# Designing a minibinder for a galactosyltransferase domain

The target is the N-terminal domain of a Burkholderiaceae galactosyltransferase.

Target sequence: MPPFKISVIVATYNWPEALRLCLLSLCTQTDPDYEIIVADDGSKEATKFVIDELAAKTCVPLTQVWQEDDGCRKTRIANHAIAASTGSYLIFIDGDCIAQPDFVAQHRKLAQKKFLITGSRILLSDKLSKALLTKQSWDFSEFKRQILTYRLQGDLNKFLQLIFKRGDGNWRHFKRFFWRRIKGCNMSCWKTDALAIGGFDENLVGWAHEDADFVFRLEHSGVTRKSGSWATEVIHLYHRVRDQSLGDASVARLKKKIQEMSQSLN

Starting binder sequence: SRRKHVRLTLEAVQKFREEALRLPPGGEIEILVRVGDEEVYFEAKYSSKEDPEHGKRRSLLEHVYEEDGRRRKILVTTYEPLQ

Predicted structure:
């Protein structure tokens, strides 16, 4: 496959301490050809300070796309980030996730024409998350040396995927849509495929299943879903449970859209 | 206003950015982008400043558009190596 540039799109809203850890991990990737775009849904000045500080230190192109805070418009800011991207391939990660050093490279290795990657995550305990958020520095080698201790203390939900990686293969391919196993905090696709479906659905407001909607529309357009497990795992910081009332309304809209698109036979 | 404000598409925003980035530093313009049979109006300001202490170019694209009867402000700040 000819060389291509990757745009890493980071979603953030008013959590500068998490974003710093995320960006520290993304600024030091082993992959040689990528940019970072922070999709900022109206964060206050502390978030801008973090971005500006890291931008001064990194050699990786870094863009902040910021919109006025209008009641959780994550899909809108993600679409503006797609528009600002200069890469051919898009990686989506949440700003409360920490990437492995080869995160971008692994997504690149799995990238395939007419495929999207849905990755997986390793969940941190509240205790370990607070410790990392207080330290505000990141060293993956140091984290990995403690991995068994963290696992035995209950601070990780799994760990082997940070040690062992699996190569590409047909075993990664999904045969049909399954909305409950999509992690918007770790997925990737070709920019041309995202543009062909018009990006994220901006009618999804609040904490919604916008990632499941996005994947469903990609699959309906002829893109095949491929597992990024055992390759692309991100380390996910603990956070509070979100308001489920907005999630219910978004699920209803997603179900309606799936029904409408399924009735539109190819 | 003599212009009809329409919902922005991703394609319209991309075309807008391509045109806006041709502006010289310090430029301000109103940009009209055609999307199908409709025209989308943007107000944009572009600036760029070198920071030799950190070896960076800092670019800011500020733009305002109207969607659903609301004016929306987007700031795009890019840091890239001077070389």
């Amino acid at each position: 496959m000819p060389p291509f540039k990757i745009s890493v799109i980071v979603a953030t809203y008013n959590w500068p301490e998490a974003l710093r850890l995320c960006l520290l991990s993304l600024c030091t990737q082993t992959d040689p050809d990528y940019e970072i775009i922070v999709a900022d849904d109206g964060s206050k000045e502390a978030t801008k300070f973090v971005i500006d500080e890291l931008a001064a230190k990194t050699c990786v192109p870094l863009t902040q796309v910021w919109q006025e805070d209008d009641g959780c418009r994550k899909t809108r800011i993600a679409n503006h980030a797609i528009a600002a991207s200069t890469g051919s391939y898009l990686i989506f990660i949440d700003g409360d996730c920490i990437a492995q050093p080869d995160f971008v490279a692994q997504h690149r290795k799995l990238a395939q024409k007419k495929f999207l990657i849905t990755g997986s995550r390793i969940l941190l305990s509240d205790k370990l998350s607070k410790a990392l958020l207080t330290k505000q520095s990141w060293d993956f080698s140091e984290f990995k040396r403690q991995i068994l201790t963290y696992r035995l203390q209950g601070d990780l939900n799994k760990f082997l995927q940070l040690i062992f990686k699996r190569g590409d293969g047909n075993w990664r391919h999904f045969k049909r849509f399954f909305w409950r196993r999509i992690k918007g905090c770790n997925m990737s696709c070709w920019k041309t495929d995202a543009l062909a479906i018009g990006g994220f659905d901006e009618n999804l407001v609040g904490w919604a299943h916008e990632d499941a909607d996005f994947v469903f529309r990609l699959e309906h357009s002829g893109v095949t879903r491929k597992s990024g497990s055992w390759a692309t795992e991100v380390i996910h910081l603990y956070h509070r449970v979100r308001d489920q009332s907005l999630g219910d309304a978004s699920v209803a809209r997603l179900k309606k859209k799936i029904q409408e698109m399924s009735q539109s036979l190819n | 206003s003599r212009r009809k404000h329409v919902r922005l598409t991703l394609e319209a925003v991309q075309k807008f950015r391509e045109e806006a980035l041709r502006l010289p530093p310090g430029g301000e313009i109103e940009i009209l982008v055609r999307v199908g049979d409709e025209e989308v109006y943007f107000e944009a300001k572009y600036s760029s400043k070198e920071d030799p202490e950190h070896g960076k170019r800092r670019s800011l694209l500020e733009h305002v558009y109207e969607e659903d009867g609301r004016r929306r402000k987007i700031l795009v700040t890019t840091y890239e190596p001077l070389q």

All structures here are predicted, and each edit's effect is inferred from the modelled interface rather than measured.

## Around the target's Arg76, Ala83 and Asp70

The first candidate, Glu67Asn, leaves predicted binding unchanged from the starting design, our initial incumbent. On binder strand 4, Glu67 forms a salt bridge with the target's Arg76 but also sits near the like charge of its Glu202. Neutral asparagine only grazes both, so losing an attraction and a repulsion may cancel out. The edit is dropped.

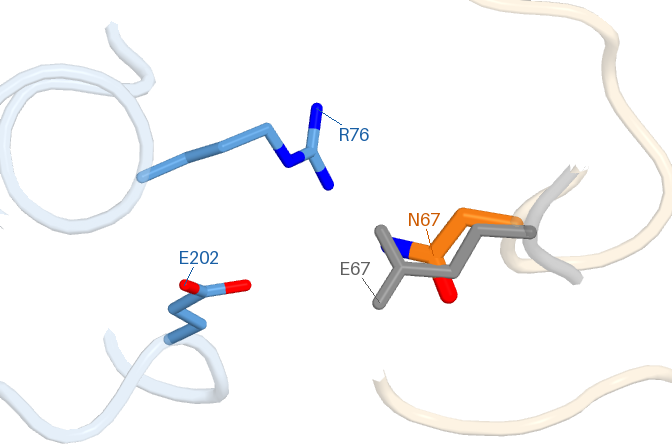
Glu67Asn beside the target's Arg76 and Glu202, with the old side chain gray, the new one orange and target residues blue. Each close-up shows one of several predicted models, with close polar atoms joined by dashes; some don't hold up in repeat predictions, and the text doesn't count them.

With Leu10Met, computed binding again holds level, and the incumbent stays. Leu10, in the binder's first helix, rests against the target's Ile82, Ala83 and Leu195. Methionine keeps those contacts and reaches the target's Asn79 too, but one greasy side chain seems as good as the other.

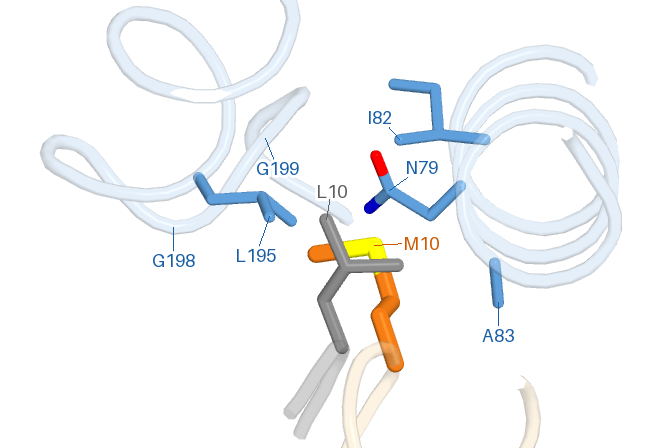
Leu10Met with the target's Asn79, Ile82, Ala83 and Leu195.

Val40Ala ranks about the same and is not kept. This position on binder strand 3 has no steady target contact with either side chain. The binder's His54 loses its contact with the target's Ala56, at no apparent cost.

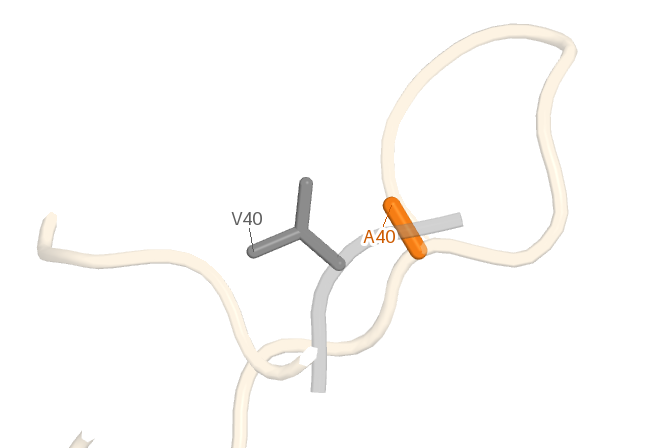
Val40Ala, with no target residue close enough to draw.

Arg70Tyr makes no real difference to predicted affinity, so Arg70 remains. On binder strand 5, this arginine forms a salt bridge with the target's Asp70 while lying close to the target's Arg73. Tyrosine has no lasting contact at all, suggesting that the arginine contributes little on balance.

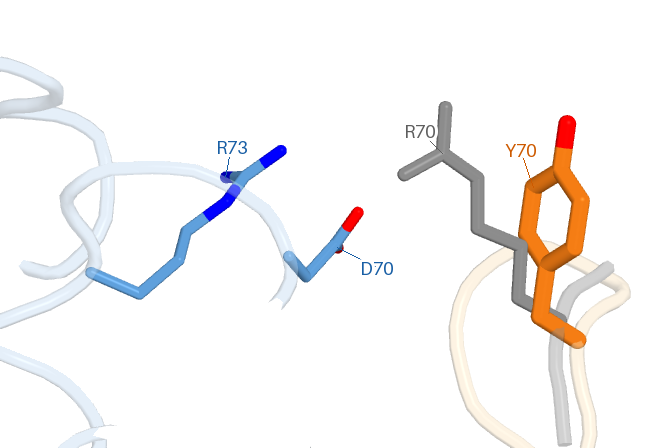
Arg70Tyr near the target's Asp70 and Arg73.

Next is Arg72Leu, which also ties with the incumbent and is set aside. Further along the same strand, the binder's Arg72 is attracted to the target's Asp70 and repelled by its Arg76. Leucine only brushes these two and the target's Glu68, apparently another even trade.

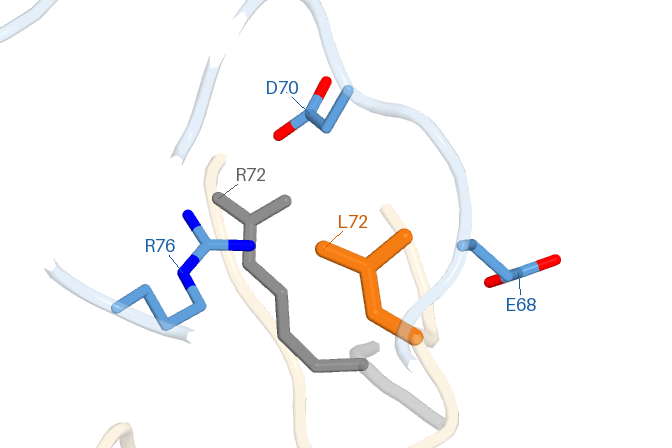
Arg72Leu with the target's Glu68, Asp70 and Arg76.

## Binder strands 4 and 5

For Lys56Trp + Ile74Asn + Val76Glu, computed binding goes down sharply, and the candidate is discarded. In the incumbent, Lys56 on strand 4 touches the target's Ala56 and hydrogen-bonds to the backbone of its Thr58. On strand 5, Ile74 lies against the target's Gln67 and His80, and Val76 against its Val65.

The model cannot place this variant reliably, so there are no new contacts to read. Making two hydrophobic contact residues polar is a plausible cause, but so is the bulky tryptophan, and the effects cannot be separated.

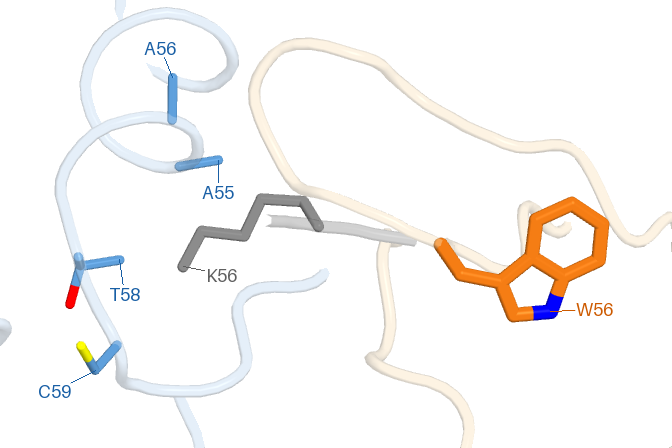
Lys56Trp laid onto the earlier design's pose, with the target's Ala55, Ala56, Thr58 and Cys59.

Arg72Asp leaves predicted binding where it was and is not adopted. Reversing the charge swaps the salt bridge to the target's Asp70 for bridges to its Arg73 and Arg76. Positive, hydrophobic and negative residues all rank alike at binder position 72, so this mixed-charge patch appears to have little preference.

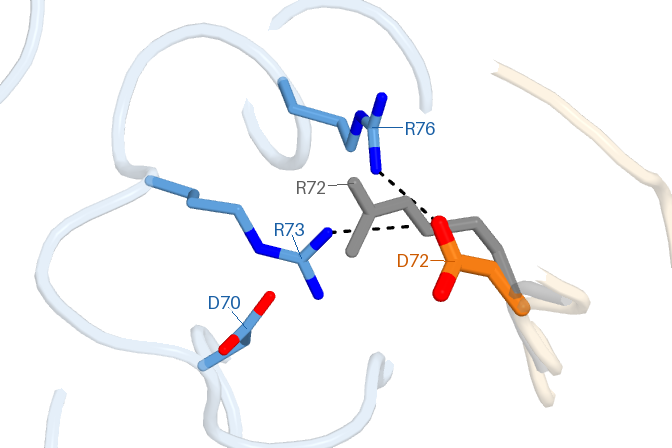
Arg72Asp among the target's Asp70, Arg73 and Arg76.

## The binder's first helix and strand 3

Leu10Gln + Leu23Asn + Leu60Glu ranks better and becomes the incumbent. Where Leu10 offered only nonpolar contact, glutamine hydrogen-bonds to the target's Lys191 and to the backbone of Ile82, Ala83 and Ser85, while still touching Ala83 and Leu195. A target helix ends here, and an amide is well suited to the exposed backbone groups at such a spot.

Binder positions 23, in a loop, and 60, on strand 4, have no steady target contact before or after. Gln10 is therefore the tempting explanation, but removing two leucines could matter too, and no candidate isolates any of the three edits.

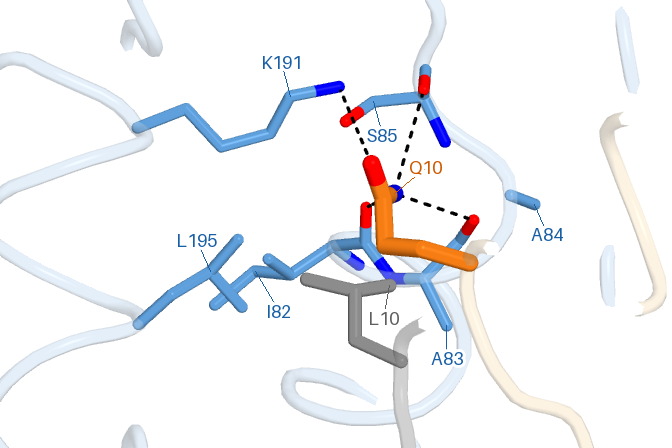
Leu10Gln, with the old binder laid onto the new pose, beside the target's Ile82, Ala83, Ser85, Lys191 and Leu195.

Adding Glu43Pro increases predicted affinity, and this edit is carried forward. Neither side chain at this strand 3 position has a steady target contact. Elsewhere, the binder's Arg17 gains a hydrogen bond to the target's Thr63, and its Arg58 and Glu60 form salt bridges with the target's Asp52 and Lys48, respectively. A few contacts disappear, including the binder's Thr78 hydrogen bond to Thr63. Proline may shift how the binder sits, though that is only an inference.

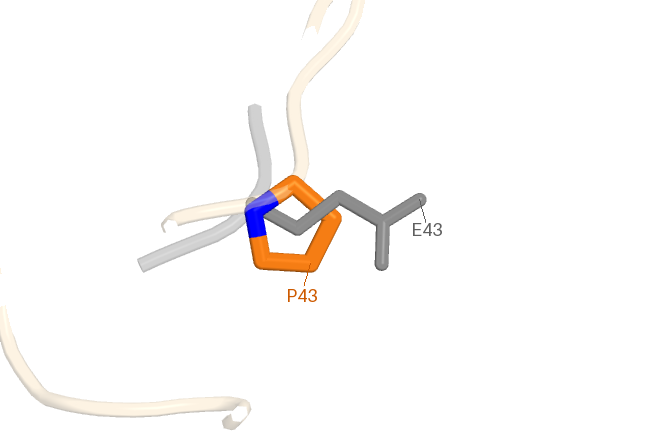
Glu43Pro, with no target residue within drawing range.

Arg17Lys neither helps nor hurts computed binding, so the incumbent stands. Lysine keeps the charge in the binder's first helix but makes only a glancing contact with the target's Thr63. Arginine's hydrogen bond there looks dispensable.

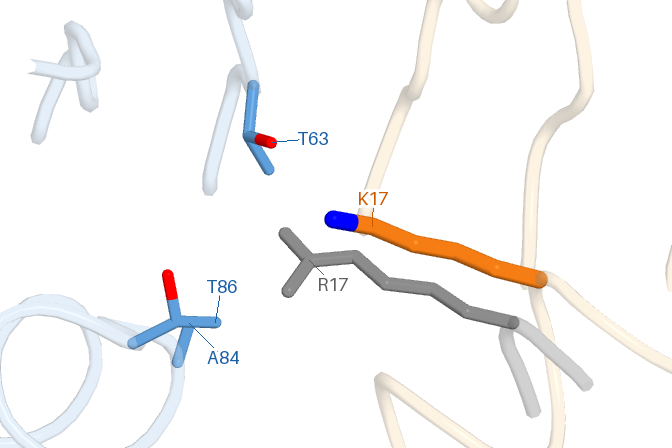
Arg17Lys with the target's Thr63, Ala84 and Thr86.

The modelled interface improves with Phe42Met, giving a new incumbent. This strand 3 position also has no steady target contact in either form. The binder's His5 now meets the target's Arg76 and hydrogen-bonds to its Glu202, and the binder's Arg7 no longer crowds that arginine's positive charge. Meanwhile, the binder's Tyr65 lets go of the target's His80. A more flexible side chain might let the binder settle differently, but the contacts do not show how.

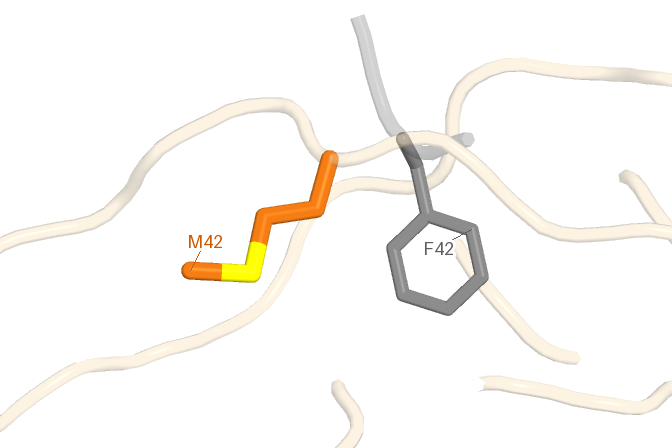
Phe42Met, with no target residue near enough to show.

## Along the target strand around Trp66

Glu67Asn + Ile74Lys + Val76Tyr ranks far worse and is rejected. Asn67 gives up the salt bridge to the target's Arg76. Lys74 keeps isoleucine's contact with the target's His80 and adds a hydrogen bond to its Gln67, while Tyr76 keeps valine's contact with the target's Val65 and reaches its Ala84. However, the binder's His5, Arg7 and Leu8 lose their hydrogen bonds to the target's Glu202, Gly198 and His80, respectively.

Glu67Asn alone was neutral in the starting design, so suspicion falls on positions 74 and 76, without proof. The longer side chains may push the binder's N-terminal segment out of place.

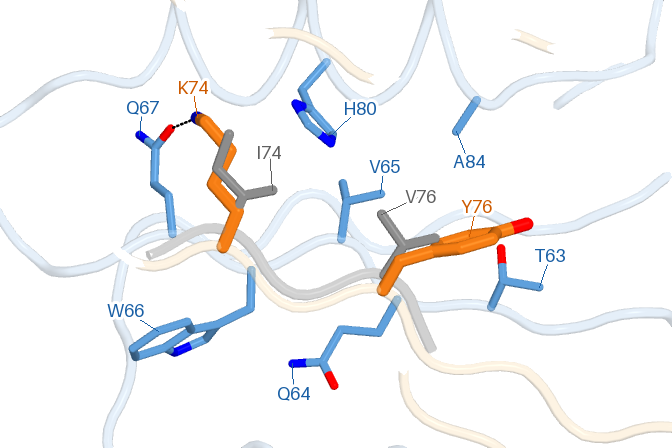
Val76Tyr and Ile74Lys against the target's Val65, Trp66, Gln67, His80 and Ala84.

Predicted binding is greatly reduced by Leu75Pro, which is not kept. On binder strand 5, Leu75 touches the target's Trp66 and pairs with its backbone. Proline retains the contact and a backbone hydrogen bond, so the local contacts do not explain the drop. Its ring may strain the paired strand, and farther away the binder's His5 and Leu8 lose their hydrogen bonds to the target.

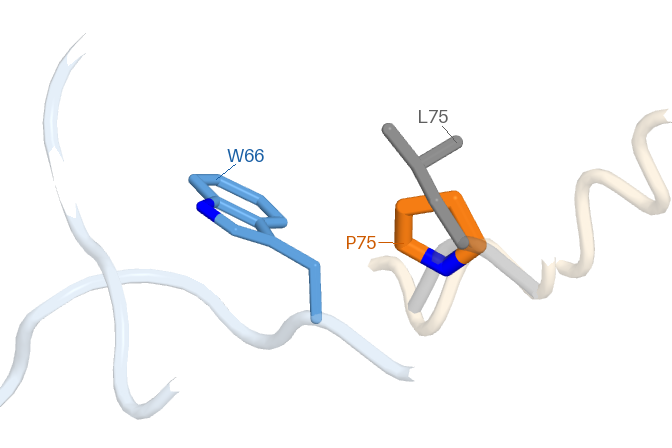
Leu75Pro beside the target's Trp66.

With Lys73Pro, the modelled interface deteriorates badly, and the incumbent stays. Lys73, also on strand 5, lies against the target's Trp66 and Glu68 and pairs with the backbone of Glu68. Proline still touches Glu68 but loses the backbone hydrogen bonds and the Trp66 contact. It has no amide hydrogen to donate, which probably frays this end of the pairing. The binder's His5 also parts from the target's Glu202.

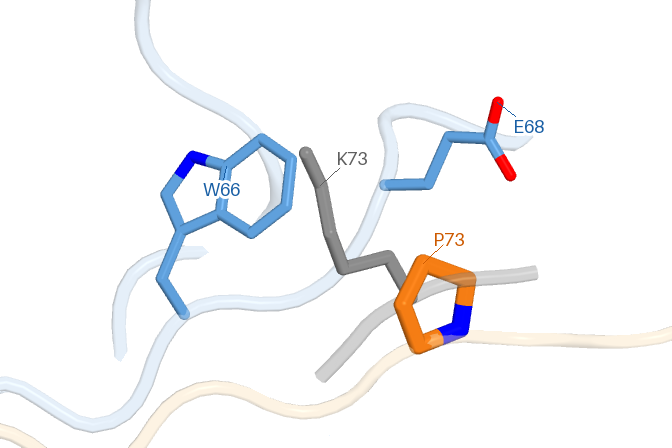
Lys73Pro with the target's Trp66 and Glu68.

## The whole interface

The best design carries Leu10Gln + Leu23Asn + Phe42Met + Glu43Pro + Leu60Glu. It ranks far better than the start, and its interface is predicted with confidence.

Final binder sequence: SRRKHVRLTQEAVQKFREEALRNPPGGEIEILVRVGDEEVYMPAKYSSKEDPEHGKRRSELEHVYEEDGRRRKILVTTYEPLQ

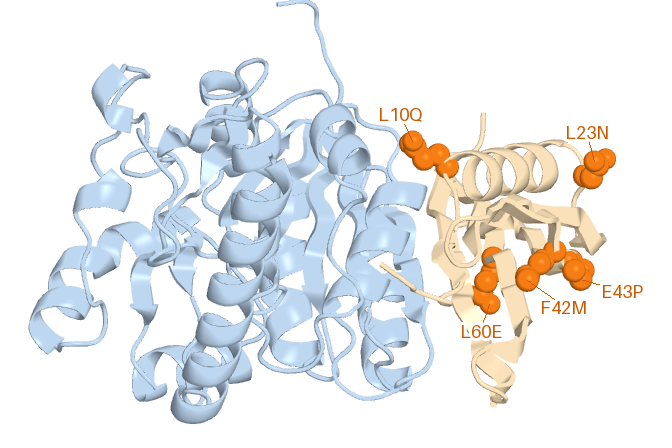
The final complex, with the target pale blue, the binder pale orange and side chains that differ from the start as orange spheres.

Above all, the predictions favor an intact strand pairing, in which binder residues 73, 75, 77 and 79 hydrogen-bond to the backbone of the target's Glu68, Trp66, Gln64 and Leu62. Compact hydrophobic side chains at binder positions 74 and 76 seem to suit the target's His80 and Val65, although they were only changed in combination. The binder's Tyr79, never edited, touches the target's Ala55 and Leu62 and hydrogen-bonds to its Asp52.

Beside that strand, the best model has the binder's His5 and Arg7 engaging the target's Glu202, Leu8 against its His80, and polar Gln10 by its Ala83 and Lys191. The binder's Arg58 and Glu60 complement the target's Asp52 and Lys48. Binder positions 17, 67, 70 and 72 tolerate the single edits tried, while Met42 and Pro43 appear to help indirectly.

What the predictions disfavor is proline at binder position 73 or 75 and, less certainly, replacing Ile74 and Val76 together with polar or bulkier residues.